# Binder variants against a translation initiation inhibitor

The target is a translation initiation inhibitor from the Terrabacteria group.

Target sequence: MSTVTHLNPPELHSSPAYSQATVAEAGRTLYIGGQNGTDRDGVITGGIAEQTAQALRNVLTLLAAAGAGPEHVARLNVYLAAHVDPAEAYAATGPVWGPHPTAVTVLRVAGLGRPEALVEIEATAALG

Starting binder sequence: SLLEVEVDVEVEEKDGKLFLEIKLEFNTGRVLEQTVEVEDLDATDEELLEIARKYMKPTVGFVIDLEGIDESDVTVRMKLRYKQ

Here is the predicted structure of the unmutated complex.
């Protein structure tokens, strides 16, 4: 049984990249803290494509630790450094995340916590 | 069309694995690249193009939203080639 229902009313714009809203089934909720493109040693390397892919792999690792996958994610928040092209970040997501559009917010911000960080991704998953 | 996208799908076999190198070139100057591993080593050209579309369509959709362009003003041309 699915833990996330996707809502895309015909009165709103539609896109294959995201869902307009999600409804999470009652149960346990996993809150994934903001992930930078850090490796196991906490080191951030590479440009926006590499950092985005690594940040998403970190999200997937946390989902797996809770027995979940990207299909359980009801919400993604993506924070990008001010000079980043959001399309480059998005292009890097498909091969890692797969066909799991969900409710998402993408912002370019004045700065992230670490000066070398180009991306930070937090997620909310419905575990059931 | 306000937005024109050339999609070059290069098929490459490395170390017994098959990869699609998907390059999107927009008439606005933006260039986006995606690398996808294909599990079926015997996939046909049509199957490979369908896999590429699965990744390309959401990416173009994201660009359309970012630019505020109507999808009816978008032209996509896609070609596939094999790397030796």
């Amino acid at each position: 049984m699915s833990t996330v229902t996707h809502l895309n009313p015909p009165e709103l714009h539609s896109s294959p990249a995201y869902s307009q809203a999600t409804v999470a089934e009652a149960g346990r909720t996993l809150y994934i803290g903001g992930q930078n493109g850090t490796d196991r040693d906490g080191v951030i390397t590479g440009g926006i494509a590499e950092q985005t892919a690594q940040a998403l792999r970190n999200v997937l690792t946390l989902l797996a630790a809770a027995g979940a996958g990207p299909e359980h994610v009801a919400r993604l928040n993506v924070y990008l450094a001010a000079h980043v092209d959001p399309a480059e970040a998005y292009a890097a997501t498909g091969p890692v995340w797969g066909p799991h559009p969900t409710a998402v917010t993408v912002l370019r911000v004045a700065g992230l916590g670490r000066p070398e960080a180009l991306v930070e991704i937090e997620a909310t998953a419905a575990l059931g | 069309s306000l937005l024109e996208v050339e999609v070059d799908v290069e098929v490459e076999e490395k170390d017994g694995k098959l990869f699609l190198e998907i390059k999107l070139e927009f008439n606005t100057g933006r260039v986006l690249e995606q690398t996808v591993e294909v599990e079926d080593l015997d996939a046909t050209d049509e199957e490979l193009l369908e896999i590429a579309r699965k990744y390309m369509k959401p990416t173009v959709g994201f660009v359309i939203d970012l630019e505020g362009i109507d999808e009816s003003d978008v032209t996509v041309r896609m070609k596939l080639r094999y790397k030796q």

Every structure and every outcome described here was computed, so nothing below should be taken as a laboratory result.

1. The first variant put alanine in place of Phe62 and phenylalanine in place of Leu66, both on the binder's first helix. It scored far below the reference, which was still the starting design. Phe62 had packed against the target's Ala17, Pro86, Ala87 and Tyr90, whereas Ala62 kept only Tyr90. Phe66 held Leu66's contact with Pro86 and added Ala87, while Asp65 nearby stopped packing against the target's His13. The small alanine probably left much of the hydrophobic patch uncovered, though the two swaps were not tested apart. The reference stayed unchanged.

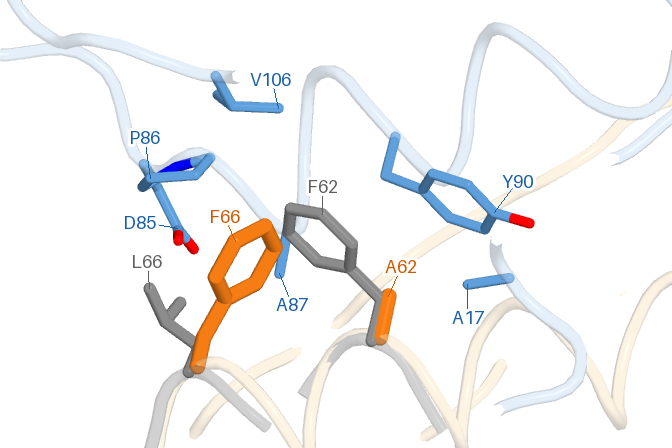
Alanine in place of Phe62 and phenylalanine in place of Leu66, with old side chains gray, new ones orange and target residues, including Pro86, Ala87 and Tyr90, blue. Dashes in these pictures mark polar contacts in a single prediction; the description keeps to bonds found in a majority of the models.

2. Three swaps on the first helix came next: leucine in place of Lys54, arginine in place of Lys57 and methionine in place of Pro58. This variant outperformed the reference in silico. Lys54 had made no steady contact, but Leu54 packed against the target's Pro99. Met58 kept Pro58's contacts with Pro16 and Tyr90 and also reached Pro99. Position 57 only grazed Pro16 before and after. Some contacts were lost, since Tyr55 left Pro95 and Thr59 loosened from Tyr90 and Ala91. Two hydrophobic side chains meeting a proline-rich surface may explain the gain, but the swaps' shares cannot be separated. All three were carried forward into the new reference.

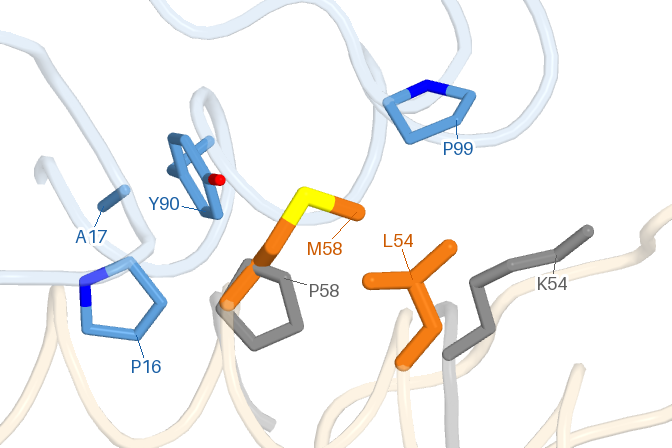
Methionine in place of Pro58 and leucine in place of Lys54, drawn with the target's Pro16, Ala17, Tyr90 and Pro99.

3. The next variant combined histidine in place of Leu32 and leucine in place of Gln34, both on the third strand, with phenylalanine in place of Thr59 on the first helix. It scored below the reference. Leu32 had packed against the target's Ala87, Glu88 and Ala91, and His32 kept only Ala91. The side chain of Gln34 had hydrogen-bonded to the backbone of Ala91. Leu34 lost that bond and touched only Pro95, presumably because leucine's side chain has no hydrogen-bonding group. Phe59 did gain packing on Tyr90 and Ala91, but Met58 let go of Tyr90 and Arg30 of Ala87. None of the swaps was kept.

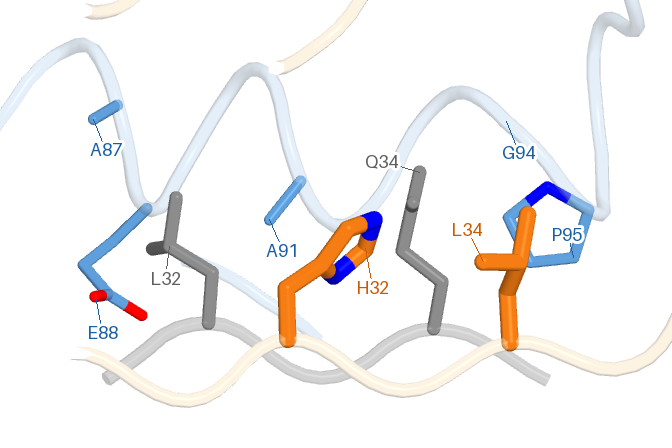
Histidine in place of Leu32 and leucine in place of Gln34, drawn with the target's Ala87, Glu88, Ala91, Gly94 and Pro95.

4. Glutamate in place of Met58 and phenylalanine in place of Val63, both on the first helix, made up this variant. In silico it underperformed the reference by a wide margin. Met58 had packed against the target's Pro16, Tyr90 and Pro99, while Val63 had only grazed Ala87. The model could not place the variant reliably, so no new contacts can be read. A negative charge where a hydrophobic side chain had sat is a likely problem, yet Phe63 cannot be ruled out. The reference carried on as before.

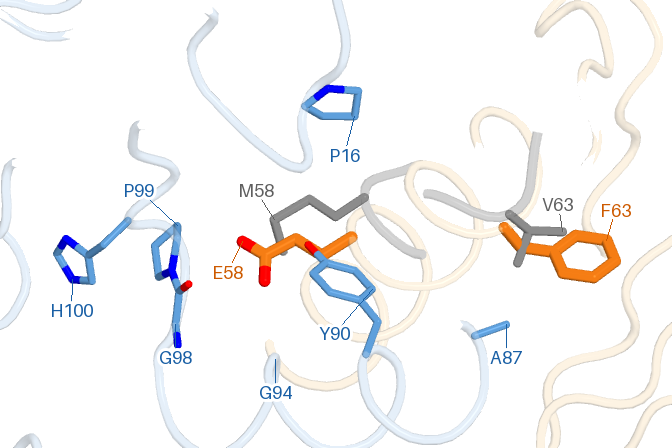
Glutamate in place of Met58 and phenylalanine in place of Val63, drawn with target residues including Pro16, Ala87, Tyr90 and Pro99.

5. Here glutamate stood in place of Gln34 on the third strand and glycine in place of Met58 on the first helix. The pair scored below the reference. Glu34 still packed against the target's Ala91 and Pro95 but lost the hydrogen bond to the backbone of Ala91. Gly58 gave up all of methionine's packing and offered only a hydrogen bond from its own backbone to Tyr90. Val36, Tyr55 and Thr59 each picked up a contact, evidently without making up the difference. Glycine has no side chain to cover Pro16 and Pro99, which may account for part of the drop. Neither swap was retained.

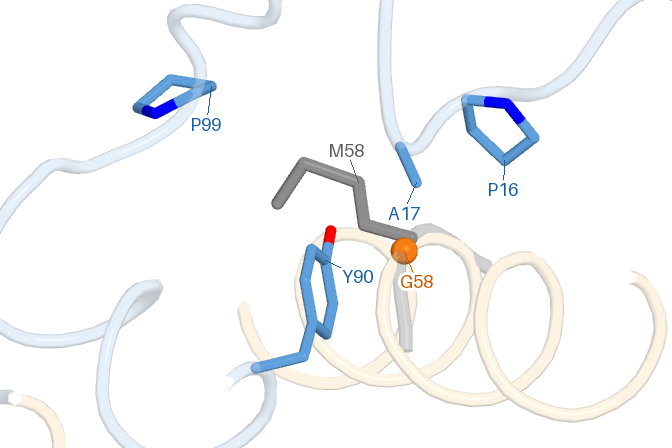
Glycine in place of Met58, drawn with the target's Pro16, Ala17, Tyr90 and Pro99.

6. This variant carried isoleucine in place of Val36 on the third strand and threonine in place of Arg77 on the fourth. Its score came out above the reference. Val36 had made no steady contact in the reference, whereas Ile36 packed against the target's Pro95. The slightly larger hydrophobic side chain probably helped it reach the proline. Position 77 touched nothing on the target before or after, so the contacts do not show whether Thr77 mattered. Both swaps joined the reference, alongside Leu54, Arg57 and Met58.

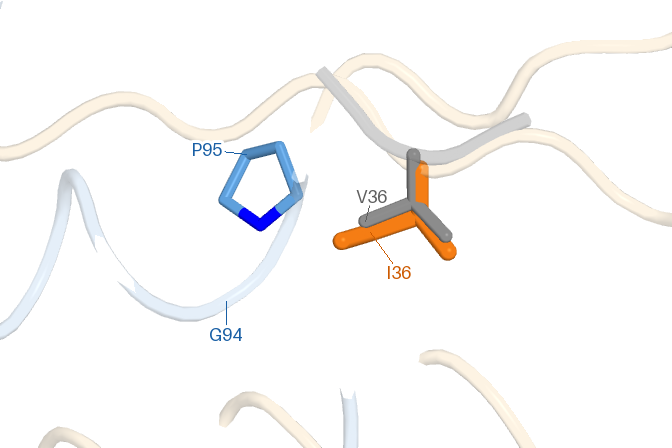
Isoleucine in place of Val36, drawn with the target's Gly94 and Pro95.

7. Isoleucine in place of Leu32 and serine in place of Gln34, on the third strand, were joined by glycine in place of Asp65 on the first helix. The result fell far below the reference. Ile32 lost the target's Glu88 but kept Ala87 and Ala91. Ser34 lost its hydrogen bond and merely brushed Ala91 and Pro95. Asp65 had hydrogen-bonded to His13, Ser15 and Tyr18, and Gly65 made no steady contact. Having no side chain, glycine could not replace those bonds, a plausible contributor among three. The reference did not change.

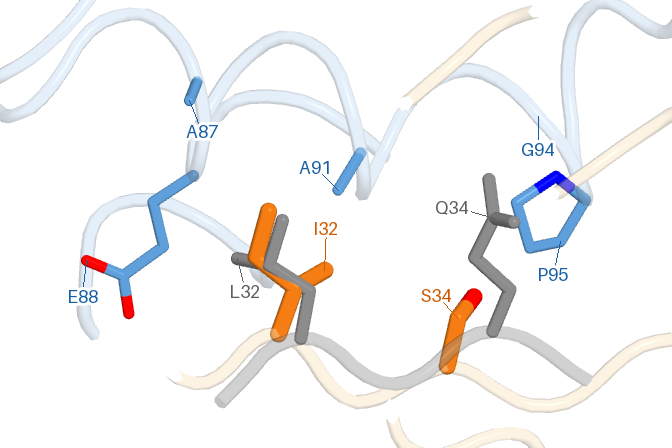
Isoleucine in place of Leu32 and serine in place of Gln34, drawn with the target's Ala87, Glu88, Ala91, Gly94 and Pro95.

8. Lysine in place of Arg30 and phenylalanine in place of Leu32, on the third strand, were tried with arginine in place of Phe62 on the first helix. The variant scored far below the reference. Arg30 had formed a salt bridge with the target's Asp85 and packed on Ala87, and Phe62 had covered Pro86, Ala87 and Tyr90. With no dependable pose, the fate of these contacts is unknown. Lys30 kept the positive charge, so the new charge at position 62, in a hydrophobic spot, is one suspect, though not an isolated one. All three swaps were dropped.

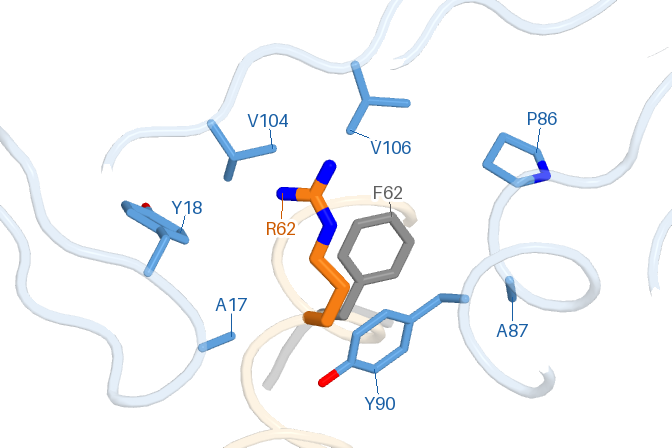
Arginine in place of Phe62, drawn with target residues including Ala17, Pro86, Ala87 and Tyr90.

9. In this variant isoleucine took the place of Leu32 on the third strand, and on the first helix leucine took the place of Phe62 and asparagine that of Asp65. In silico it trailed the reference badly. Ile32 lost the target's Glu88, Leu62 kept Tyr90 but not Pro86 or Ala87, and Asn65 made none of aspartate's hydrogen bonds to His13, Ser15 and Tyr18. Asparagine is polar but uncharged, so the missing negative charge may have counted. The three effects are mixed together, and the reference stood.

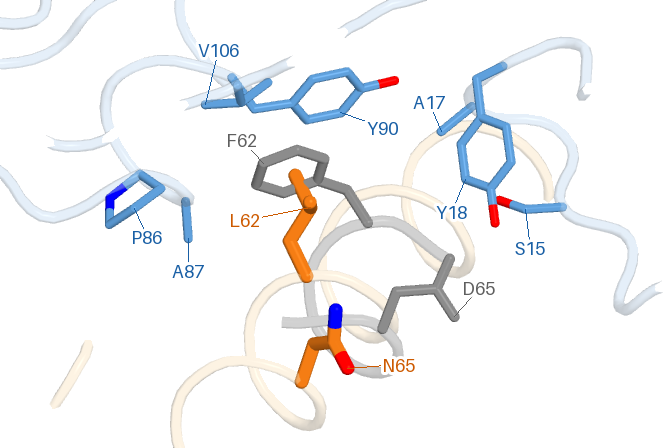
Leucine in place of Phe62 and asparagine in place of Asp65, drawn with target residues including Ser15, Tyr18, Pro86, Ala87 and Tyr90.

10. The variant here had alanine in place of Leu32 on the third strand and tyrosine in place of Asp65 on the first helix. It landed far below the reference. Ala32 only skimmed the target's Ala91, having lost Ala87 and Glu88. Tyr65 grazed Tyr18 and formed none of aspartate's hydrogen bonds. Leu66 gained Ala87, a small return. Alanine was probably too short to fill leucine's place, but the loss at position 65 came at the same time. Neither swap was adopted.

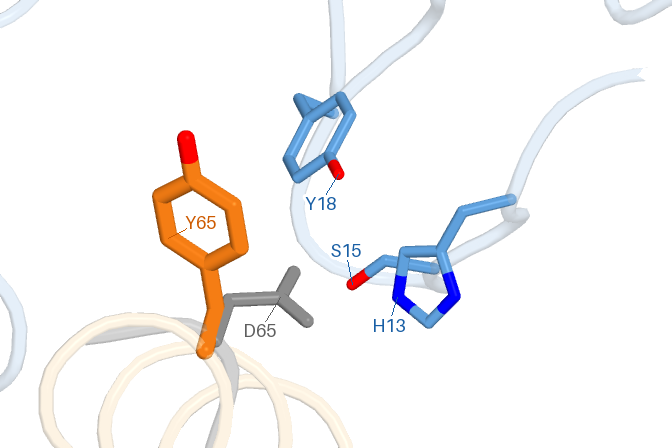
Tyrosine in place of Asp65, drawn with the target's His13, Ser15 and Tyr18.

11. Valine in place of Leu32 on the third strand was paired with tyrosine in place of Phe62 on the first helix. Predicted performance was far below the reference. Val32 kept the target's Ala91 but lost Ala87 and Glu88. Tyr62 held Pro86, Ala87 and Tyr90 and even added Ala17, so contacts at position 62 do not explain the fall. The shorter valine may be to blame, or tyrosine's added polar group. This variant cannot say which, and the reference was left alone.

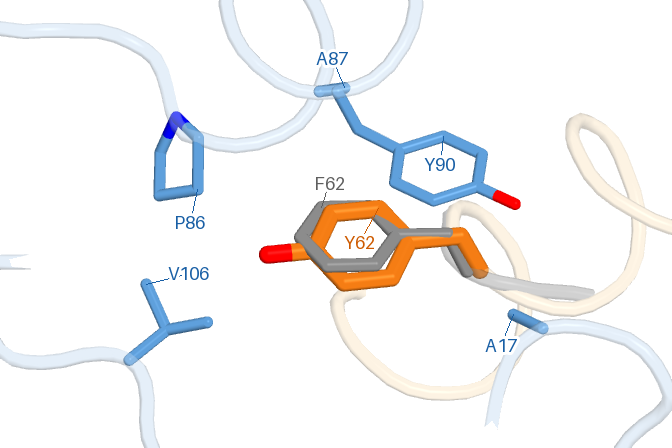
Tyrosine in place of Phe62, drawn with the target's Ala17, Pro86, Ala87, Tyr90 and Val106.

12. Two first-helix swaps were made together: tyrosine in place of Arg57 and leucine in place of Phe62. The variant underperformed the reference in silico by a large margin. Tyr57 packed on the target's Pro16, which Arg57 had only grazed. Leu62, however, kept Tyr90 and lost Pro86 and Ala87, while Asp65 and Leu66 gained packing on His13 and Ala87. Leucine lacks phenylalanine's broad aromatic ring, which may be why it covered less, though Tyr57 could also have done harm. The reference remained in place.

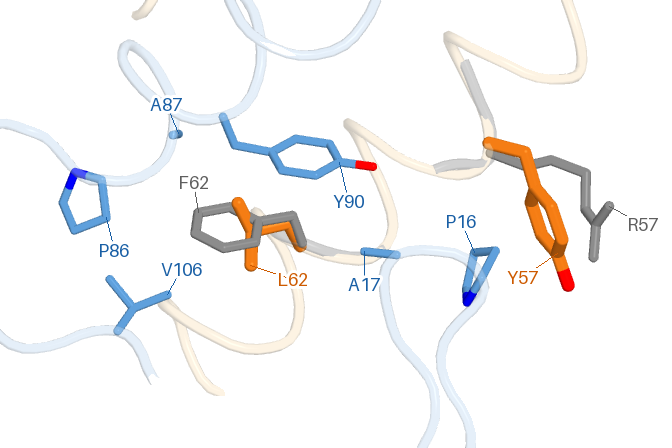
Leucine in place of Phe62 and tyrosine in place of Arg57, drawn with target residues including Pro16, Pro86, Ala87 and Tyr90.

13. Serine in place of Thr59 and lysine in place of Phe62, both on the first helix, formed this variant. It scored far below the reference. Ser59 touched the target as lightly as Thr59 had. Lys62 still packed on Pro86 and Tyr90 but lost Ala87, and Asp65 lost its hydrogen bond to Tyr18. A positive charge probably suits this hydrophobic patch poorly, although Ser59 was not tested alone. Both swaps were set aside.

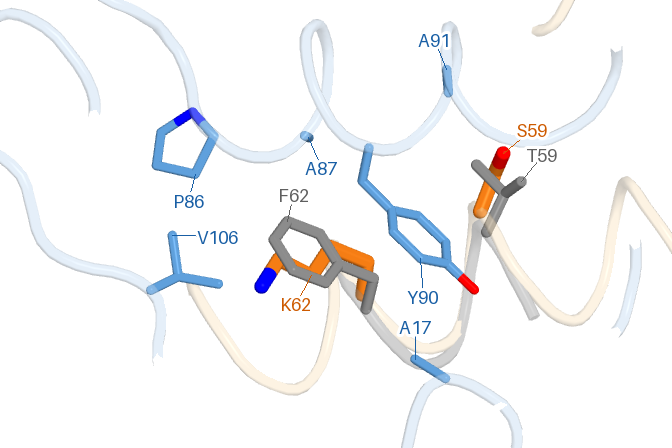
Lysine in place of Phe62 and serine in place of Thr59, drawn with target residues including Pro86, Ala87, Tyr90 and Ala91.

14. This variant joined tryptophan in place of Thr35 on the third strand to histidine in place of Asp65 and phenylalanine in place of Leu66 on the first helix. Its score was far below the reference. Trp35 only brushed the target's Pro95, as Thr35 had. Phe66 kept Pro86 and added Val106, but His65 packed on Tyr18 without aspartate's hydrogen bonds. Losing aspartate's negative charge may have hurt, while the contacts give no clear reason to fault the other two swaps. The reference held.

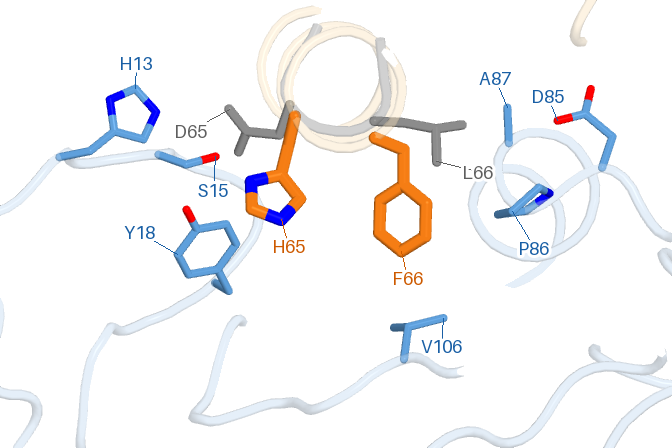
Phenylalanine in place of Leu66 and histidine in place of Asp65, drawn with target residues including His13, Ser15, Tyr18, Pro86 and Val106.

15. On the third strand, tyrosine replaced Arg30 and lysine replaced Leu32. The variant fell far short of the reference in silico. In the reference, Arg30 paired with the target's Asp85 and Leu32 packed on Ala87, Glu88 and Ala91. The model gave no trustworthy pose for the variant. Tyrosine has no positive charge to offer Asp85, a reasonable partial explanation, but Lys32 changed the neighboring contact too. The reference kept its sequence.

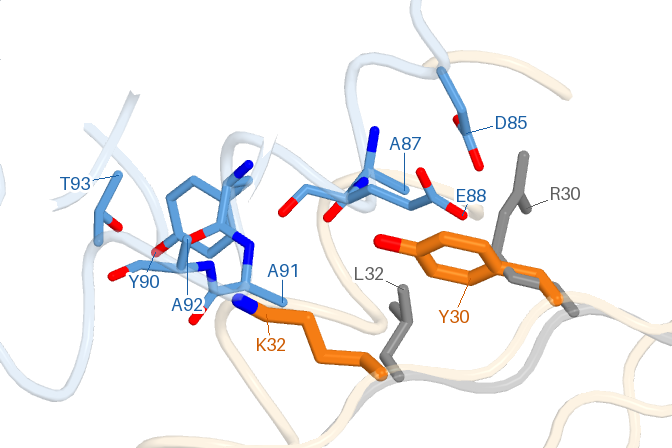
Lysine in place of Leu32 and tyrosine in place of Arg30, laid onto the earlier design's pose and drawn with target residues including Asp85, Ala87, Glu88 and Ala91.

16. Lysine in place of Gln34 on the third strand was combined with asparagine in place of Leu54 and glutamine in place of Leu66 on the first helix. The variant scored far below the reference. Gln34 had bonded to the backbone of the target's Ala91, Leu54 had packed on Pro99 and Leu66 on Pro86. No pose was reliable enough to show what replaced them. Polar side chains probably fit poorly where the two leucines had met prolines, but Lys34 may have contributed. The reference was not replaced.

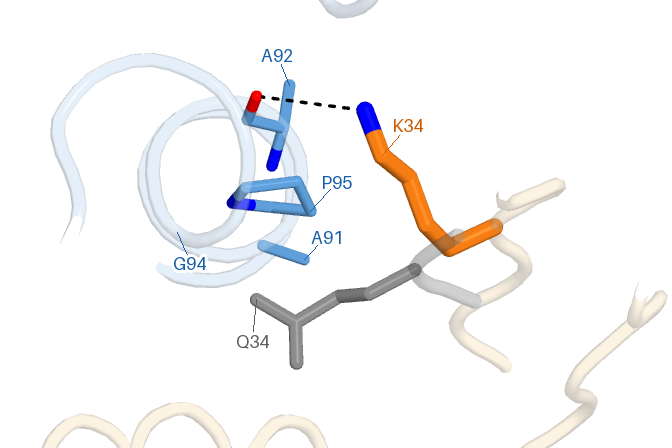
Lysine in place of Gln34, drawn with the target's Ala91, Ala92, Gly94 and Pro95.

The best design overall was therefore the variant from paragraph 6, with Ile36, Leu54, Arg57, Met58 and Thr77. It scored far above the starting design in silico.

Final binder sequence: SLLEVEVDVEVEEKDGKLFLEIKLEFNTGRVLEQTIEVEDLDATDEELLEIARLYMRMTVGFVIDLEGIDESDVTVTMKLRYKQ

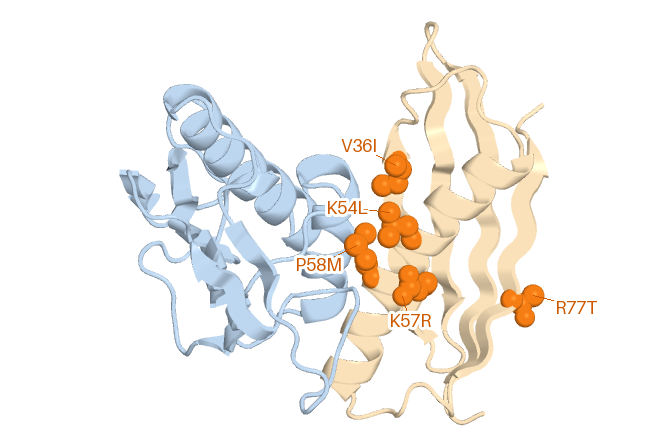
The whole final complex, with the target pale blue, the binder pale orange and the side chains that differ from the start shown as orange spheres.

What the predictions favor is a mostly hydrophobic binder face with a few well-placed polar contacts. On the first helix, position 62 appears to want phenylalanine against the target's Pro86, Ala87 and Tyr90. Alanine, leucine, lysine, arginine and tyrosine all appeared in variants that lost, always with other swaps. Position 58 favors methionine near Pro16, Tyr90 and Pro99 over glycine or glutamate, and leucine at 54 suits Pro99. Leucine at 66 is the safer choice beside Pro86. Aspartate at 65 stands out for its hydrogen bonds to His13, Ser15 and Tyr18, which glycine, asparagine, tyrosine and histidine all failed to reproduce in full.

On the third strand, leucine at 32 covers Ala87, Glu88 and Ala91 better than any replacement whose pose could be read. Glutamine at 34 pairs a hydrogen bond to the backbone of Ala91 with packing on Pro95, arginine at 30 meets the charge of Asp85, and isoleucine at 36 reaches Pro95. The predictions advise against putting charge into the hydrophobic patch, shortening side chains that fill it, or giving up Asp65. Since every variant changed at least two residues, each of these lessons is a lean, not a proof.